# Designing a minibinder against PurS, substitution by substitution

The target is PurS from Synergistales, a subunit of phosphoribosylformylglycinamidine synthase, an enzyme of purine biosynthesis.

Target sequence: MRYRASLLIYLKEGVLDIQGRTILRSLHDLGYGEVQDVRVGKYLRITLEAADESAARRQAEAMCSDLLVNDLIEEYSLVVEEEGK

Starting binder, 92 residues: PTLRERIRERLLEAREHAPEEFKGSIDQFAEAVTDPEMGVTLEEIKLGVAAGIKQHKKYLALLERSGGDPDEIEATKEFIRLFEELLAELNQ

Structure prediction before any mutation:
């Protein structure tokens, strides 16, 4: 069956977010002085074949560990659902 | 050259061995290291270098497991070596 893994990857608290700091500075330069913080993350939508939802989730979590997530500096949330139907 | 400028040069040297999809973040890191308005601390630099090592070690393991391009494998090893050398120097 085909599954969609929706993966949000974001920096841990206190980790330097270079893109976030750059965006914040740009927003201040444009007059949005009320903005106090900007944090940037990644959204991945992965389509995969698996026998069931539990198998799809295990495979998606393995991909996070093997490649997609650097657990020194990042956390993630993962939603797995059957695609279509 | 200042310590920050030497770190930037070391990051950019290693960058030449990185996969194309990783080069942009290394460039941003190198620029941030020498930008006083970014307020990057040495501890943040050390963690960033360590994170880069971990990222490329994962990539290397995948290349070796999948029988990837030998030139890319060697380049990834060189990147890791350069970052590990830099981290060791920063921890002195």
């Amino acid at each position: 069956m085909r599954y969609r893994a929706s993966l949000l990857i974001y920096l841990k608290e206190g980790v330097l977010d270079i893109q976030g700091r750059t965006i914040l500075r740009s927003l201040h330069d444009l007059g949005y002085g009320e903005v106090q913080d900007v944090r940037v993350g990644k959204y991945l939508r992965i389509t995969l074949e698996a026998a069931d939802e539990s198998a799809a989730r295990r495979q998606a979590e393995a991909m996070c560990s093997d490649l997609l997530v650097n657990d020194l500096i990042e956390e993630y949330s993962l939603v797995v659902e059957e695609e279509g139907k | 050259p200042t310590l920050r400028e030497r770190i930037r040069e070391r990051l950019l040297e290693a960058r030449e061995h990185a996969p194309e999809e990783f080069k942009g973040s290394i460039d941003q890191f190198a620029e941030a290291v020498t930008d006083p308005e970014m307020g990057v601390t040495l501890e943040e630099i050390k963690l960033g270098v360590a994170a880069g090592i971990k990222q490329h070690k994962k990539y290397l393991a995948l290349l070796e497991r999948s029988g990837g391009d030998p030139d890319e494998i060697e380049a990834t090893k060189e990147f890791i070596r350069l970052f590990e050398e830099l981290l060791a120097e920063l921890n002195q």

The site spans two stretches of the target, each part helix and part loop. One runs from Val15 to Arg25 and includes hydrophobic Leu16 and Ile18. The other, from Cys64 to Ile73, mixes aspartates with greasy side chains. The binder faces them with its second and third helices and the connecting loop.

Every structure and outcome here comes from a prediction model, with nothing measured in an assay. Each candidate is compared with the parent sequence, the best design up to that point.

## 1. Q55T

Q55T is predicted to be harmless, with no real gain. On the binder's third helix, Gln55 only grazes target Asn70, whereas threonine hydrogen-bonds to it. The new bond is not enough to displace the parent sequence.

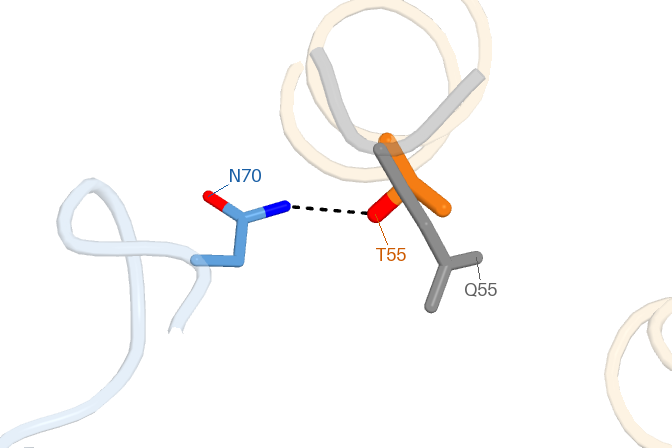
Q55T beside target Asn70, with the old side chain gray, the new one orange and target residues blue. Each close-up shows one of several predicted models, with close polar atoms joined by dashes; the text goes by what most predictions agree on, which may be fewer bonds.

## 2. A51M

A51M underperforms badly in silico and is dropped. Binder Ala51, also on the third helix, makes a backbone hydrogen bond to target Asn70 and rests against Ile73. With methionine, the model cannot place the binder reliably, suggesting there is little room here.

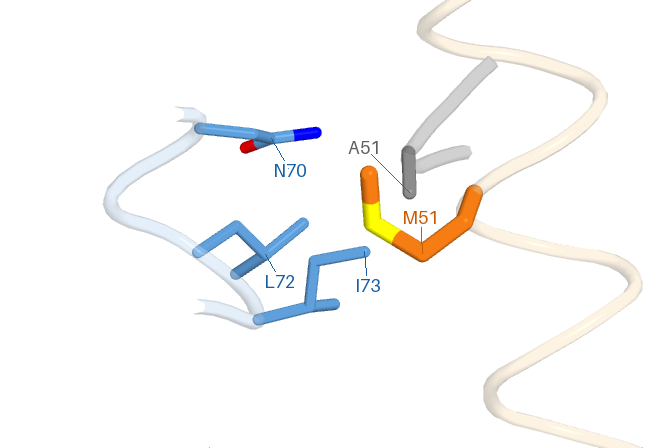
A51M with target Asn70, Leu72 and Ile73.

## 3. E21M and K58L

E21M with K58L comes out ahead in the prediction and becomes the parent sequence. On the binder's second helix, Glu21 has no stable partner, while methionine brushes target Leu67. Binder position 58 trades hydrogen bonds to the backbone of target Ser65 and Val69 for packing against Asp66. Binder Gln55 also gains a bond to the target's Leu67 backbone. Neither substitution can be credited alone.

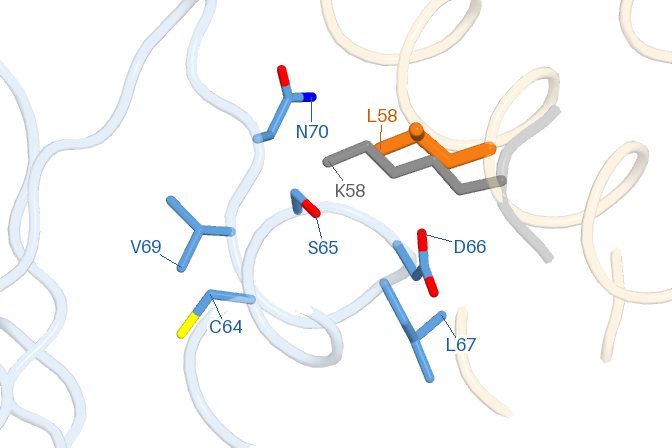
K58L beside the target's Cys64–Asn70 stretch.

## 4. A51G and Q55Y

Together, A51G and Q55Y are predicted to be harmful, and neither is kept. Glycine preserves the backbone bond to target Asn70 but loses Ile73. Tyrosine gives up the bond to target Leu67, instead touching Asn70 and Ile73 and hydrogen-bonding to Glu74. Binder Leu47 shifts from target Leu72 to Val15, and binder Leu58 and Arg65 both lose target Asp66. These losses may outweigh tyrosine's new contacts.

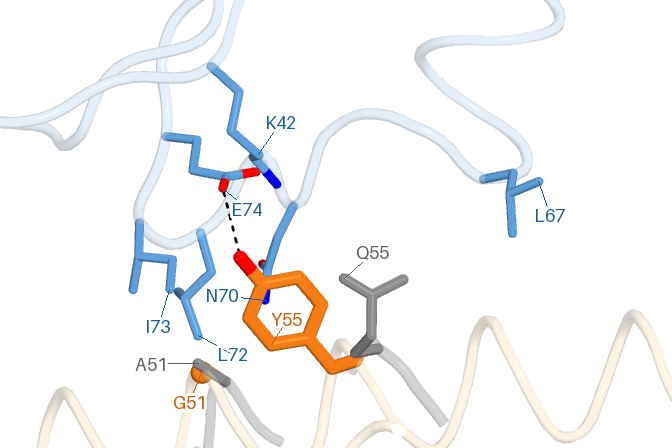
Q55Y and A51G near target Leu67, Asn70, Ile73 and Glu74.

## 5. V40W, A50K and A51L

The trio V40W, A50K and A51L falls far behind in the prediction and is discarded. In the parent sequence, loop residue Val40 contacts target Leu16, Ala50 skims target Leu72, and Ala51 meets target Asn70 and Ile73. With all three enlarged, no trustworthy binding pose emerges. Crowding at position 51 would fit candidate 2, though the other substitutions may contribute.

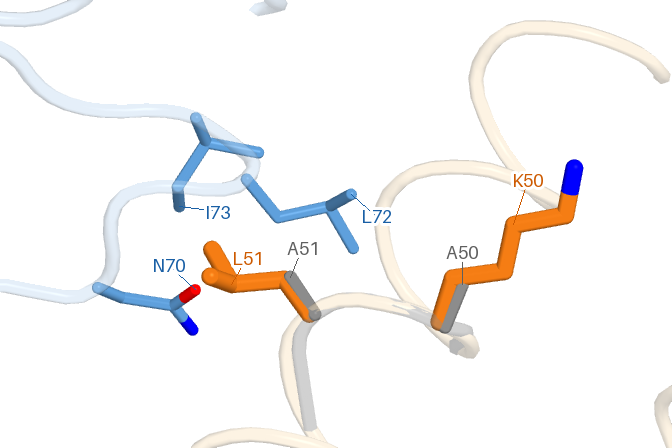
A51L and A50K, laid onto the parent sequence's pose, near target Asn70, Leu72 and Ile73.

## 6. K54H

K54H outperforms the parent sequence in silico and is carried forward. Lys54, on the binder's third helix, touches target Asn70 and forms a salt bridge with Asp71. Histidine keeps the Asn70 contact, hydrogen-bonds to Asp71 and adds packing against Leu72, although binder Leu58 loses target Asp66. A polar ring plausibly suits a spot where an acid adjoins a leucine.

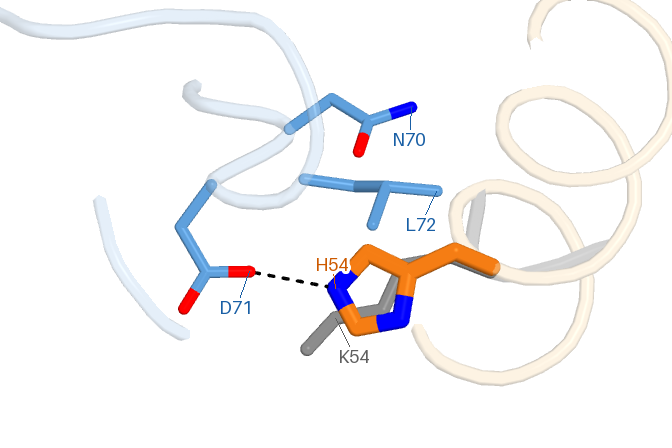
K54H with target Asn70, Asp71 and Leu72.

## 7. D35K and L62I

Combining D35K with L62I is predicted to be very harmful, so the parent sequence stands. Asp35, in the binder's loop, forms a salt bridge with target Arg25, while lysine finds no lasting partner. At binder position 62, isoleucine retains target Leu67 but loses Asp66. Putting a positive charge near arginine is a likely cost, though it is not tested alone.

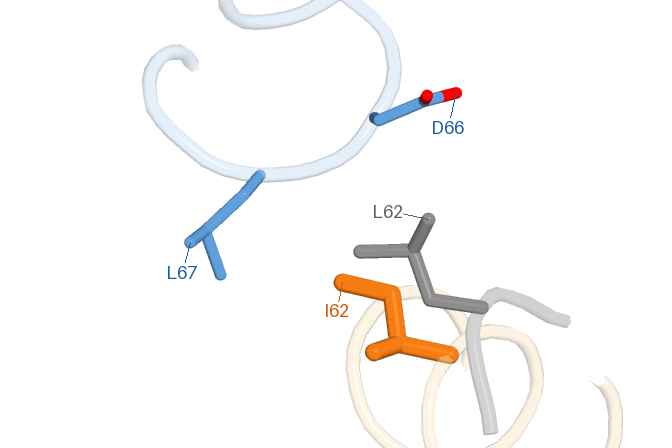
L62I with target Asp66 and Leu67.

## 8. H54Q and R65H

H54Q plus R65H comes out far behind in the prediction and is set aside. Glutamine hydrogen-bonds to target Asn70 and Asp71 but lacks histidine's contact with Leu72. Farther along the third helix, binder Arg65 has a salt bridge to target Asp66 that the shorter, mostly neutral histidine does not replace. Binder Gln55 also loses its bond to target Leu67. Any of these losses could matter.

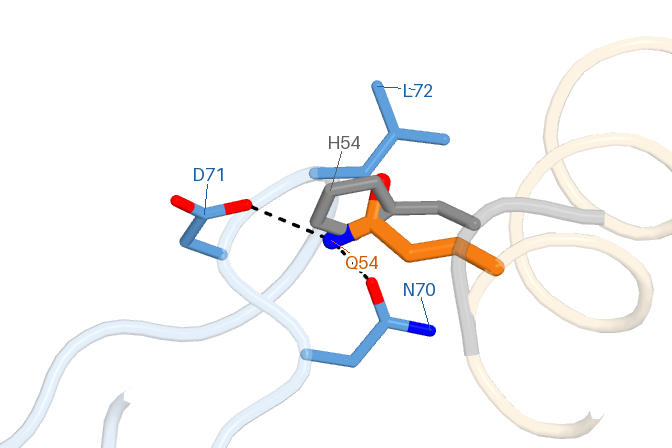
H54Q with target Asn70, Asp71 and Leu72.

## 9. A32L

In silico, A32L underperforms by a wide margin and is rejected. Ala32, on the binder's second helix, sits against target Ile18. Leucine reaches Leu16 as well, but binder Phe29 and Met38 both lose Ile18, and the salt bridge from binder Asp35 to target Arg25 disappears. The larger side chain seems to wedge its neighbors away from the target.

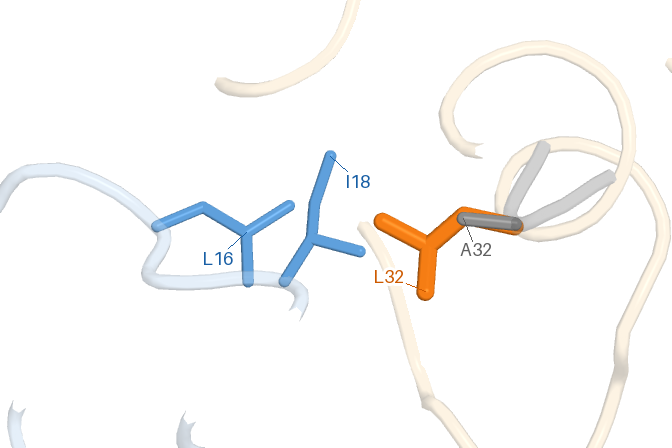
A32L with target Leu16 and Ile18.

## 10. F29L, E44N and L58K

F29L, E44N and L58K are jointly predicted to be helpful, giving a new parent sequence. Binder Leu29 touches target Ile18 as phenylalanine did. Binder Asn44 keeps target Leu16 but forfeits glutamate's salt bridge with Arg21.

Where binder Leu58 makes only glancing contact, the restored lysine hydrogen-bonds to the backbone of target Ser65 and Val69 and lies against Asp66. Binder Leu47 also gains target Val15, and binder Tyr59 gains target Leu67. Lysine's amine suits backbone carbonyls, but its share of the gain is unknown.

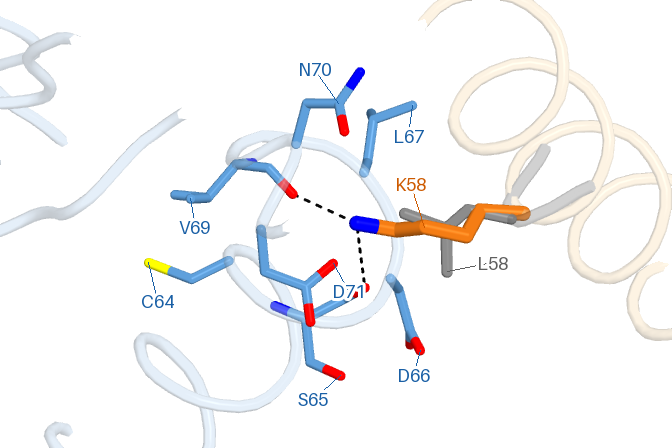
L58K beside the target's Cys64–Asp71 stretch.

## 11. F22Y and L47R

The prediction puts F22Y with L47R behind, and both are dropped. Binder position 22 only brushes target Leu67 with either ring. Leu47, on the binder's third helix, nestles among target Val15, Leu72 and Ile73, of which arginine keeps just Val15. A charged side chain probably fits this hydrophobic patch poorly.

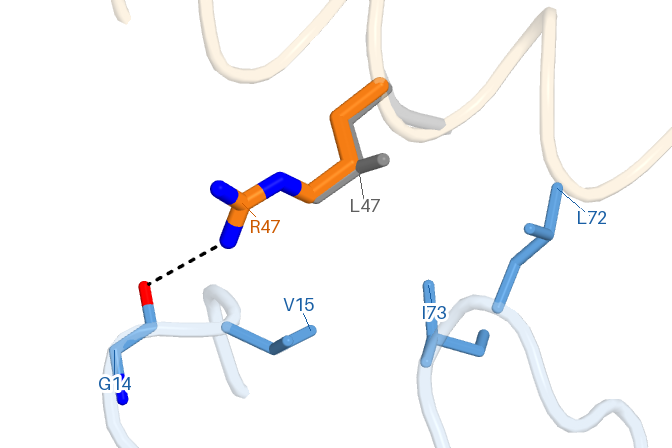
L47R with target Gly14, Val15, Leu72 and Ile73.

## 12. L29T, L47A and K58V

This combination of L29T, L47A and K58V underperforms in silico and is not retained. Threonine still touches target Ile18, but alanine falls short of the patch that binder Leu47 covers. Valine contacts target Asp66 without lysine's hydrogen bonds, and binder Gln55 loses its bond to target Leu67. The shorter side chains apparently surrender too much contact.

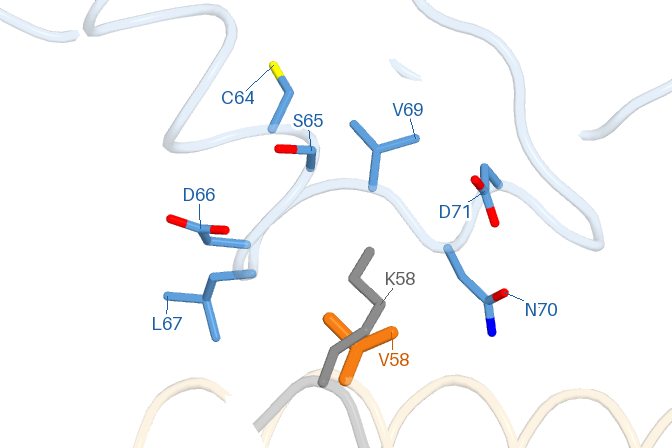
K58V beside the target's Cys64–Asp71 stretch.

## 13. K58Y

On its own, K58Y is predicted to be harmful, so lysine stays. Tyrosine merely skims target Ser65 and Asp66, the backbone hydrogen bonds vanish, and binder Leu62 loses target Leu67. Leucine also lacks those bonds yet appears in earlier parent sequences, so the ring's awkward fit may be part of the cost.

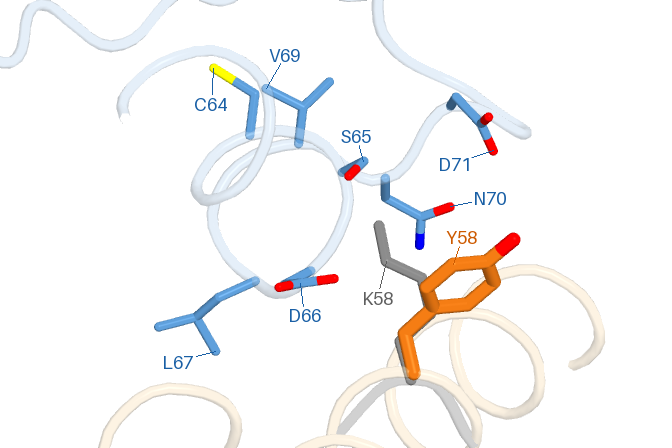
K58Y beside the target's Cys64–Asp71 stretch.

## 14. F22W and K58R

F22W with K58R comes out about level in the prediction, leaving the parent sequence in place. Tryptophan makes fuller contact with target Leu67 than phenylalanine does. Arginine preserves the backbone bonds to target Ser65 and Val69 but loses Asp66, while binder Gln55 no longer bonds to target Leu67. Gains and losses may cancel.

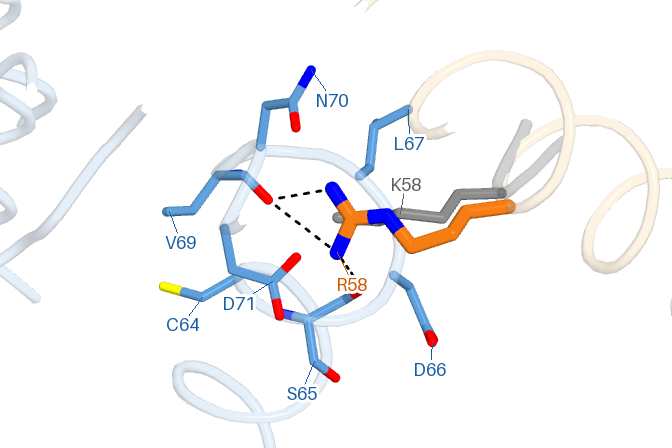
K58R beside the target's Cys64–Asp71 stretch.

## 15. L29M

L29M makes little difference in silico and is not adopted. Methionine contacts target Ile18 just as leucine does, suggesting that either hydrophobic side chain serves. Binder Asp35 loses its salt bridge with target Arg25 without an evident penalty, so that bridge alone may not explain candidate 7.

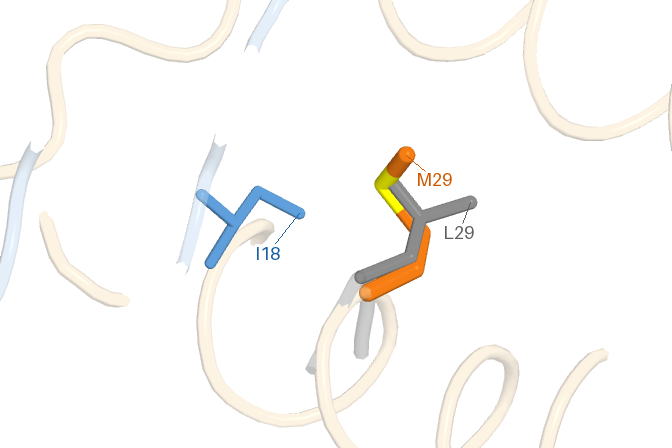
L29M with target Ile18.

## 16. Q28M

Q28M is predicted to be harmless but no better, and glutamine stays. On the binder's second helix, both side chains only graze target Ile18 and Gln19, so this position probably lies at the interface's edge.

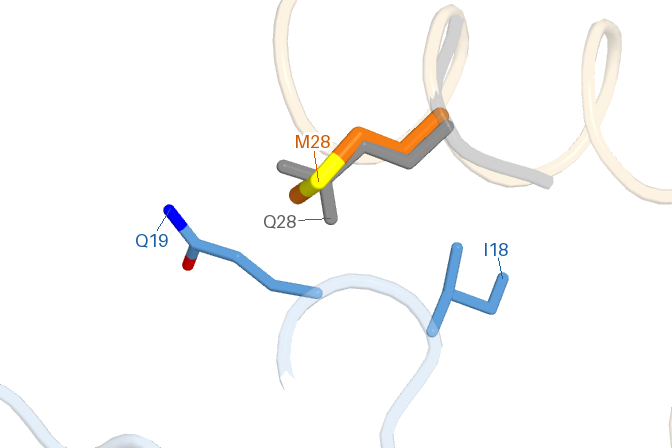
Q28M with target Ile18 and Gln19.

## What this target wants

The best design is candidate 10, which far outperforms the starting binder in silico and has a confidently predicted interface. It carries E21M, F29L, E44N and K54H, with position 58 back at lysine.

Final sequence: PTLRERIRERLLEAREHAPEMFKGSIDQLAEAVTDPEMGVTLENIKLGVAAGIHQHKKYLALLERSGGDPDEIEATKEFIRLFEELLAELNQ

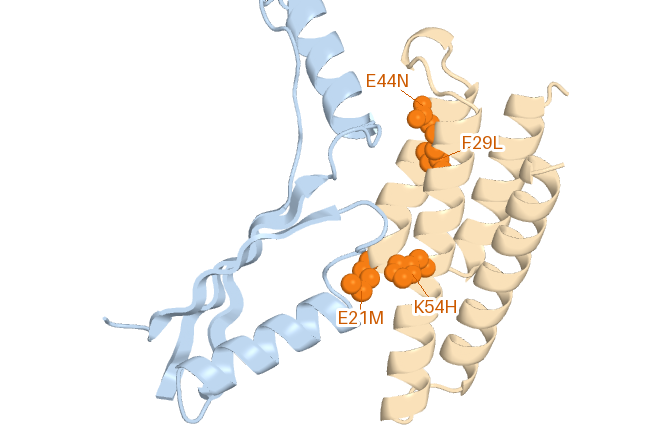
The final complex, with the target pale blue, the binder pale orange and side chains that differ from the start as orange spheres.

The predictions favor hydrophobic cover for the target's greasy patches. Binder Leu29, Ala32 and Met38 surround target Ile18, binder Val40 meets target Leu16, and binder Leu47 spans target Val15, Leu72 and Ile73. Binder Met21, Tyr59 and Leu62 gather around target Leu67.

For polar partners, they favor histidine at binder position 54, beside target Asp71 and Leu72, and a long basic side chain at binder position 58, reaching the backbone of target Ser65 and Val69. The best design also sets binder Asp35 and Glu37 against target Arg25, and binder Arg65 against target Asp66, though no substitution tests these charges in isolation.

The clearest thing to avoid is bulk at binder positions 32 and 51, where the predictions favor alanine. They also disfavor tyrosine at 58 and, less directly, a charged or tiny residue at 47. A new contact seems to be worth little if it displaces those around it.